Q: The target is a bacterial integron gene cassette protein: MRNLYTKSLEADIRQACNAAGASEPERNRDGILETTLADGETTVVIVPDEALRLVFKQDGKVTGTAALTGHMASPVMIALLLENANI

The starting nanobody, numbered sequentially along its chain, is: QVQLQESGGGSVQAGGSLKLSCAASGRFRSVLIMGWFRQAPGQDREFVATISVKGTTYYADSVKGRFTISRDNAKNTGYLQMNSLKPEDTAVYYCAALVLGPGGLLDVNDYWGQGTQVTVSS

A: All structures and outcomes here are computed predictions of the interface, and none has been checked by experiment.

Q: What does Lys54Asn + Leu105His + Val108Trp do to the nanobody?

A: Predicted affinity falls, so the starting design remains the baseline. Trp108 keeps valine's backbone hydrogen bonds to target Thr65 and Ala67 and reaches target Ala85. Asn54 bonds to target Asn84 instead of the Glu83 backbone, while the binder's Ala96 and Leu98 lose target Met72. The larger ring may shift the fit.

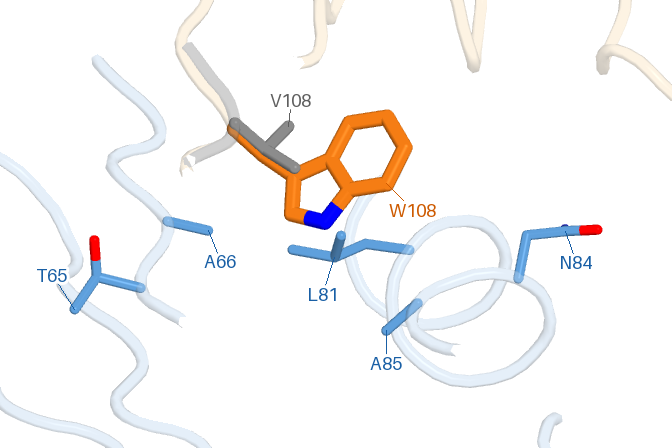
Val108Trp is shown with the old side chain gray, the new one orange, and target Thr65, Ala66, Leu81 and Ala85 blue. Dashes in these pictures mark polar contacts in a single prediction; the text follows the consensus of the predictions, so the two can differ.

Q: How does Thr56Val + Asp110Glu compare?

A: It is inferior by the score. Val56 rests against target Leu80, as threonine does. Glu110 preserves the hydrogen bonds to target Thr69 but loses contact with neighboring Leu68, suggesting that the longer side chain fits less well despite its identical charge.

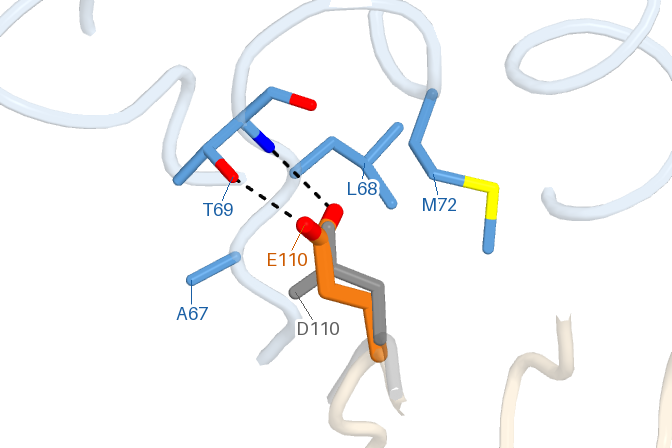
Asp110Glu is shown beside target Ala67, Leu68, Thr69 and Met72.

Q: What about Ile33Val + Leu106Trp?

A: Predicted affinity rises, and this mutant becomes the baseline. In CDR3, Trp106 retains leucine's contacts with target Phe56 and Ala85 and adds Gly64 and Leu81, though a backbone bond to target Thr63 goes. In CDR1, the smaller Val33 keeps target Met77 and Leu80 but releases Leu81. The broad indole plausibly fills the space between the target's strand and helix better, but either mutation could contribute.

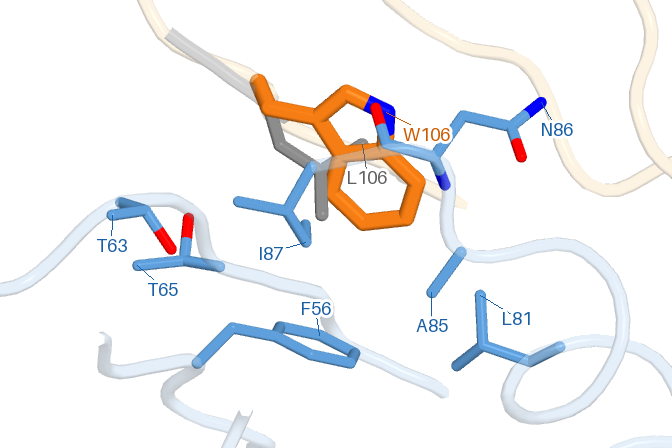
Leu106Trp is shown among target Phe56, Thr63, Thr65, Leu81 and Ala85.

Q: And Leu98Pro + Leu105Trp + Asp110Asn on that baseline?

A: This mutant is far inferior by the score. Trp105 spreads over target Val62, Thr63 and Gly64, but Pro98 loses target Leu68, and Asn110 trades the bonds to target Thr69 for bonding to the Ala67 backbone. Proline may also distort the base of CDR3.

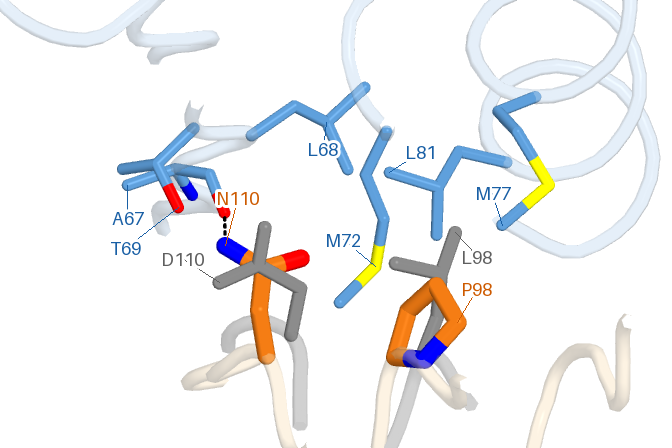
Asp110Asn and Leu98Pro are shown with target Ala67, Leu68, Thr69, Met72 and Met77.

Q: What happens with Leu32Phe + Asp107Lys + Val108Tyr?

A: Predicted affinity falls sharply. Phe32 gains packing against target Leu80, Leu81 and Asn84, whereas Tyr108 adds bulk without finding new partners. Lys107 loses aspartate's hydrogen bond to target Thr65, and the binder's Lys54 loses its bond to target Glu83. These losses may outweigh the added helix contact.

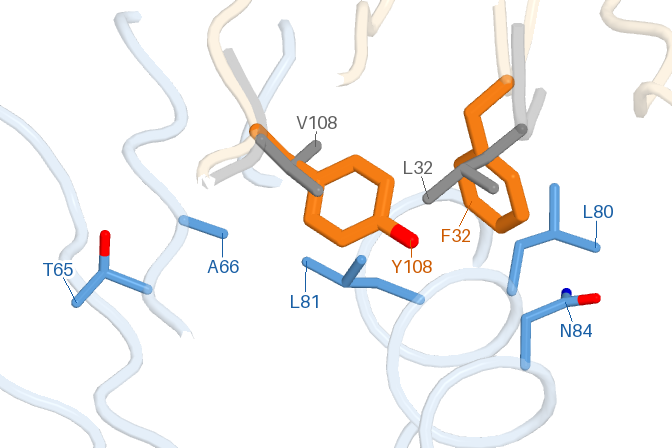
Val108Tyr and Leu32Phe are shown with target Thr65, Ala66, Leu80, Leu81 and Asn84.

Q: How does Tyr58Val + Trp106His fare?

A: By the score, it is inferior to the baseline. His106 makes backbone bonds to the target strand and a bond to target Ala85, but gives up target Phe56, Gly64 and Leu81. In CDR2, Val58 still meets target Val76 and Leu80. The smaller, more polar ring at 106 is a likely cost.

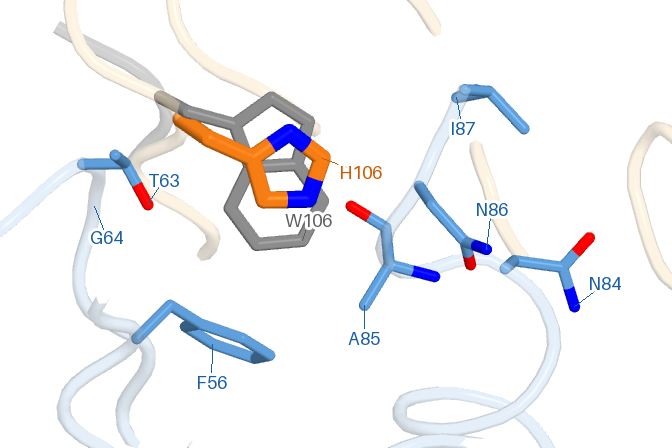
Trp106His is shown near target Phe56, Thr63, Gly64 and Ala85.

Q: What comes of Ser52Val + Trp106Ser?

A: There is a large fall in predicted affinity. Val52 settles against target Leu80, which serine only grazes. Ser106 bonds through its backbone to target Thr63 and Thr65 but has none of tryptophan's packing, and the binder's Lys54 and Thr56 lose their helix contacts. Backbone pairing seems unable to replace nonpolar coverage here.

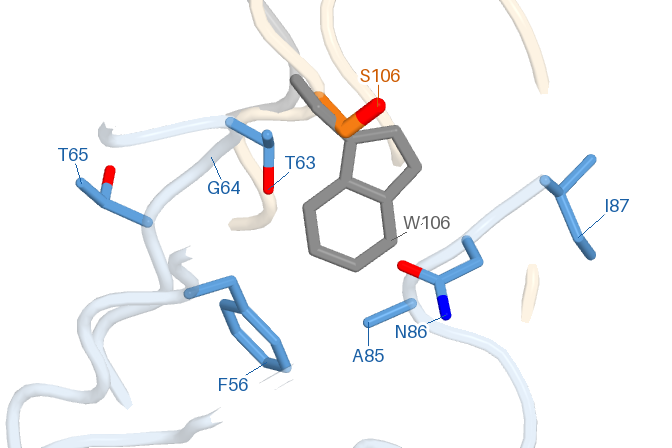
Trp106Ser is shown with target Phe56, Thr63, Gly64, Thr65 and Ala85.

Q: And Asp107Asn + Asn109Asp + Asp110Tyr?

A: The result is far inferior by the score. Asn107 still bonds to target Thr65, and Tyr110 to target Thr69, though no longer to its backbone. Asp109 loses a faint contact with target Ala67, and the binder's Val108 loses its backbone bond to that residue. CDR3 appears to loosen from this end of the strand.

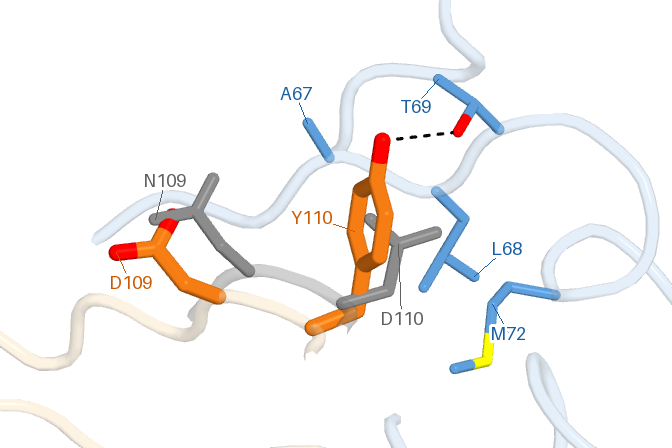
Asp110Tyr and Asn109Asp are shown beside target Ala67, Leu68, Thr69 and Met72.

Q: Where does Thr50Ile + Asp110Glu stand?

A: Predicted affinity falls. Ile50 extends threonine's contact with target Leu80 to Val76 and Met77. However, Glu110 again loses target Leu68, and the binder's Asp44, Phe47 and Ala96 lose contacts with target His71, Val76 and Met72, respectively. The local gain seems to come at the expense of the surrounding fit.

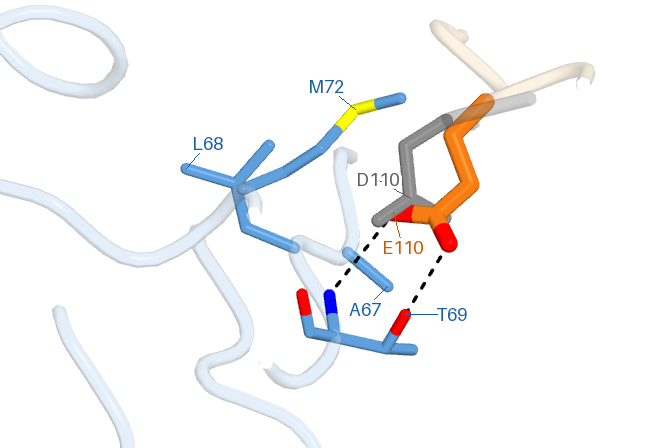
Asp110Glu is shown near target Ala67, Leu68, Thr69 and Met72.

Q: What is the effect of Val108Thr + Asn109Thr + Asp110Asn?

A: Predicted affinity falls steeply. Thr108, shaped like valine but polar, loses packing with target Ala66 and the backbone bond to Ala67. Thr109 has no lasting contact. Asn110 keeps the bonds to target Thr69 this time but packs only against target Met72. Weaker strand pairing may be part of the cause.

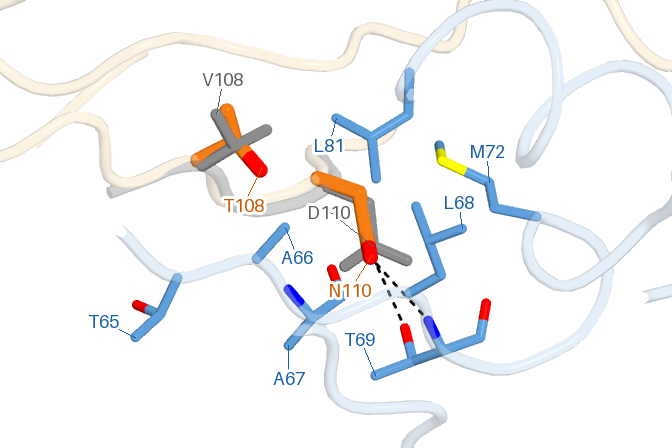
Asp110Asn and Val108Thr are shown with target Ala66, Ala67, Thr69, Met72 and Leu81.

Q: How about Tyr58Met + Val108Leu + Asp110Met?

A: It is far inferior by the score, and the nanobody cannot be placed reliably on the target. The original residues touch the target's helix, strand and Thr69 loop, respectively, but there are no trustworthy new contacts to explain the result.

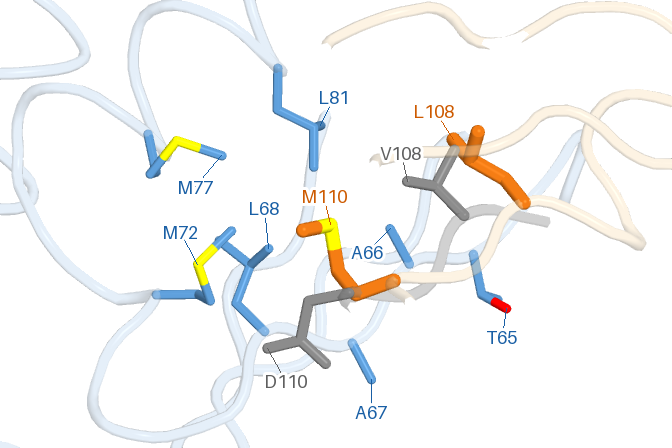
Asp110Met and Val108Leu are shown with target Ala66, Ala67, Leu68, Met72 and Leu81.

Q: What does Lys54Gln + Leu105Tyr give?

A: Predicted affinity is about unchanged, and the baseline stays. Gln54 only brushes target Glu83 and Asn84, giving up lysine's hydrogen bond and packing. Tyr105 lies along target Val62, Gly64 and Thr65, on a strand that leucine hardly reaches. The effects may cancel, or both may be small.

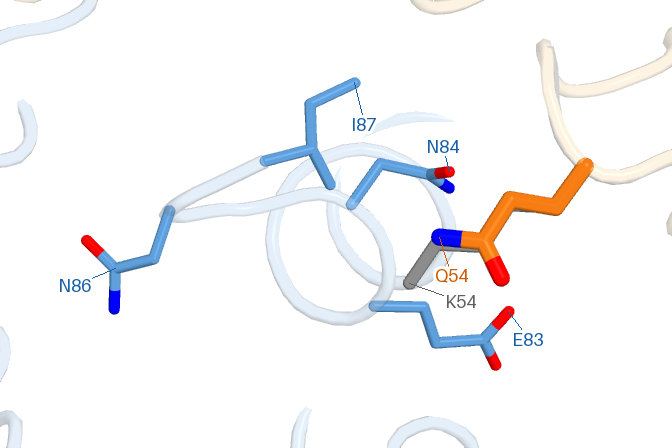
Lys54Gln is shown near target Glu83, Asn84, Asn86 and Ile87.

Q: And Asp107Glu + Val108Leu?

A: This pair is inferior by the score. Leu108 keeps valine's partners, while Glu107 loses the hydrogen bond to target Thr65. The extra methylene may carry the carboxylate past its partner, although a cost from leucine cannot be excluded.

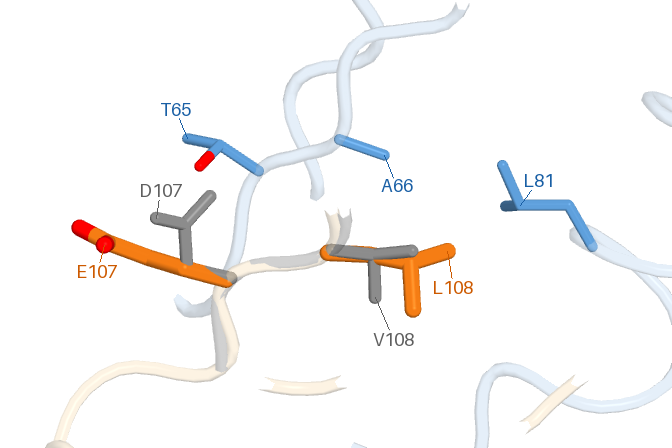
Val108Leu and Asp107Glu are shown beside target Thr65, Ala66 and Leu81.

Q: How does Asp107His + Val108Trp + Asp110Lys turn out?

A: Predicted affinity falls a long way, and no dependable bound arrangement emerges. The mutations remove the aspartates that bond to target Thr65 and Thr69 and put a bulky ring between them, but contacts cannot show which change matters most.

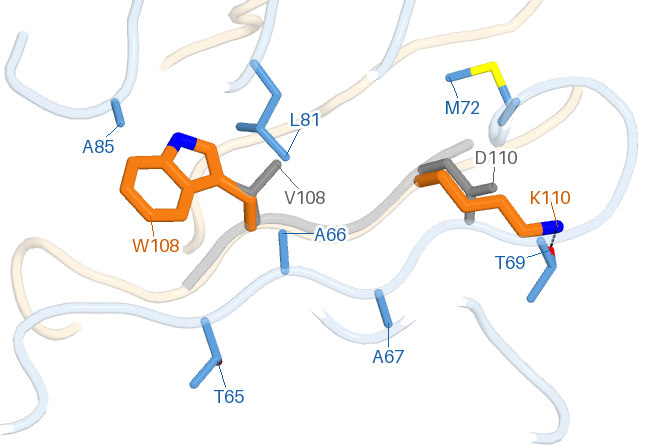
Val108Trp and Asp110Lys are shown with target Thr65, Ala67, Thr69, Met72 and Leu81.

Q: What about Lys54Arg + Leu100Arg + Gly104Pro?

A: This mutant is superior by the score and becomes the baseline. Arg54 leaves target Glu83 and Asn84 to lie against Ile87, the target's terminal residue. Arg100 bonds to that residue's backbone, where leucine has no stable contact. The binder's Trp106 and Asp107 also gain bonds to the target strand's backbone. Pro104, like glycine, makes no steady contact but might stiffen CDR3. The individual contributions remain unresolved.

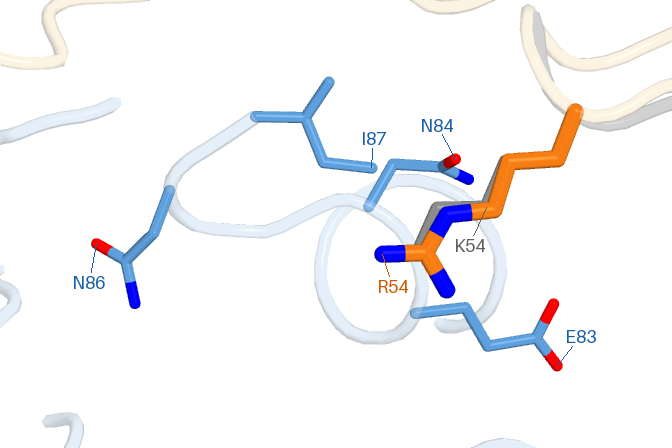
Lys54Arg is shown near target Glu83, Asn84, Asn86 and Ile87.

Q: How does Tyr58Val + Arg100Met + Asp110Pro compare with that baseline?

A: Predicted affinity falls, so these mutations are not kept. Val58 holds target Val76 but loses Leu80. Met100 cannot reproduce arginine's hydrogen bond to target Ile87, and Pro110 touches target Ala67 and Met72 without bonding to Thr69. Each loss could contribute.

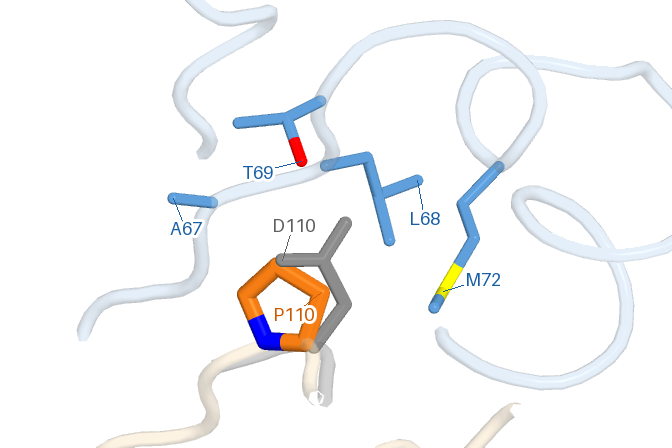
Asp110Pro is shown beside target Ala67, Leu68, Thr69 and Met72.

Q: Which design is best overall?

A: It carries Ile33Val + Lys54Arg + Leu100Arg + Gly104Pro + Leu106Trp. It is far superior to the start by the score, and its interface is predicted with confidence.

Its sequence is: QVQLQESGGGSVQAGGSLKLSCAASGRFRSVLVMGWFRQAPGQDREFVATISVRGTTYYADSVKGRFTISRDNAKNTGYLQMNSLKPEDTAVYYCAALVRGPGPLWDVNDYWGQGTQVTVSS

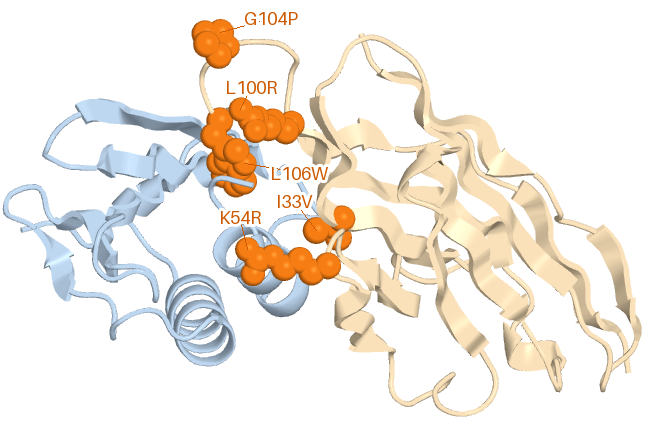
The whole final complex is shown with the target pale blue, the binder pale orange, and side chains that differ from the start as orange spheres.

Q: What does this target want from a binder?

A: The predictions favor a CDR3 whose backbone, at positions 106 and 108, pairs with target Thr63, Thr65 and Ala67. Along that stretch, they favor a large aromatic at 106 to cover target Phe56, Leu81 and Ala85, and a compact nonpolar valine at 108. Short aspartates at 107 and 110 supply hydrogen bonds to target Thr65 and Thr69.

Around this core, the binder's Val33, Phe47, Tyr58 and Leu98 offer nonpolar surface to the target helix, and framework residues Phe37, Asp44 and Trp112 meet the target loop at His71 and Met72. Long arginines at 54 and 100 reach target Ile87 and are favored in combination with the binder's Pro104.

The predictions argue against shrinking the binder's Trp106, making Val108 bulkier or polar, or replacing Asp107 or Asp110, even with glutamate. Because every mutant combines mutations, these preferences are inferred from recurring patterns. Extra packing elsewhere generally does not raise predicted affinity when this CDR3 core is disturbed.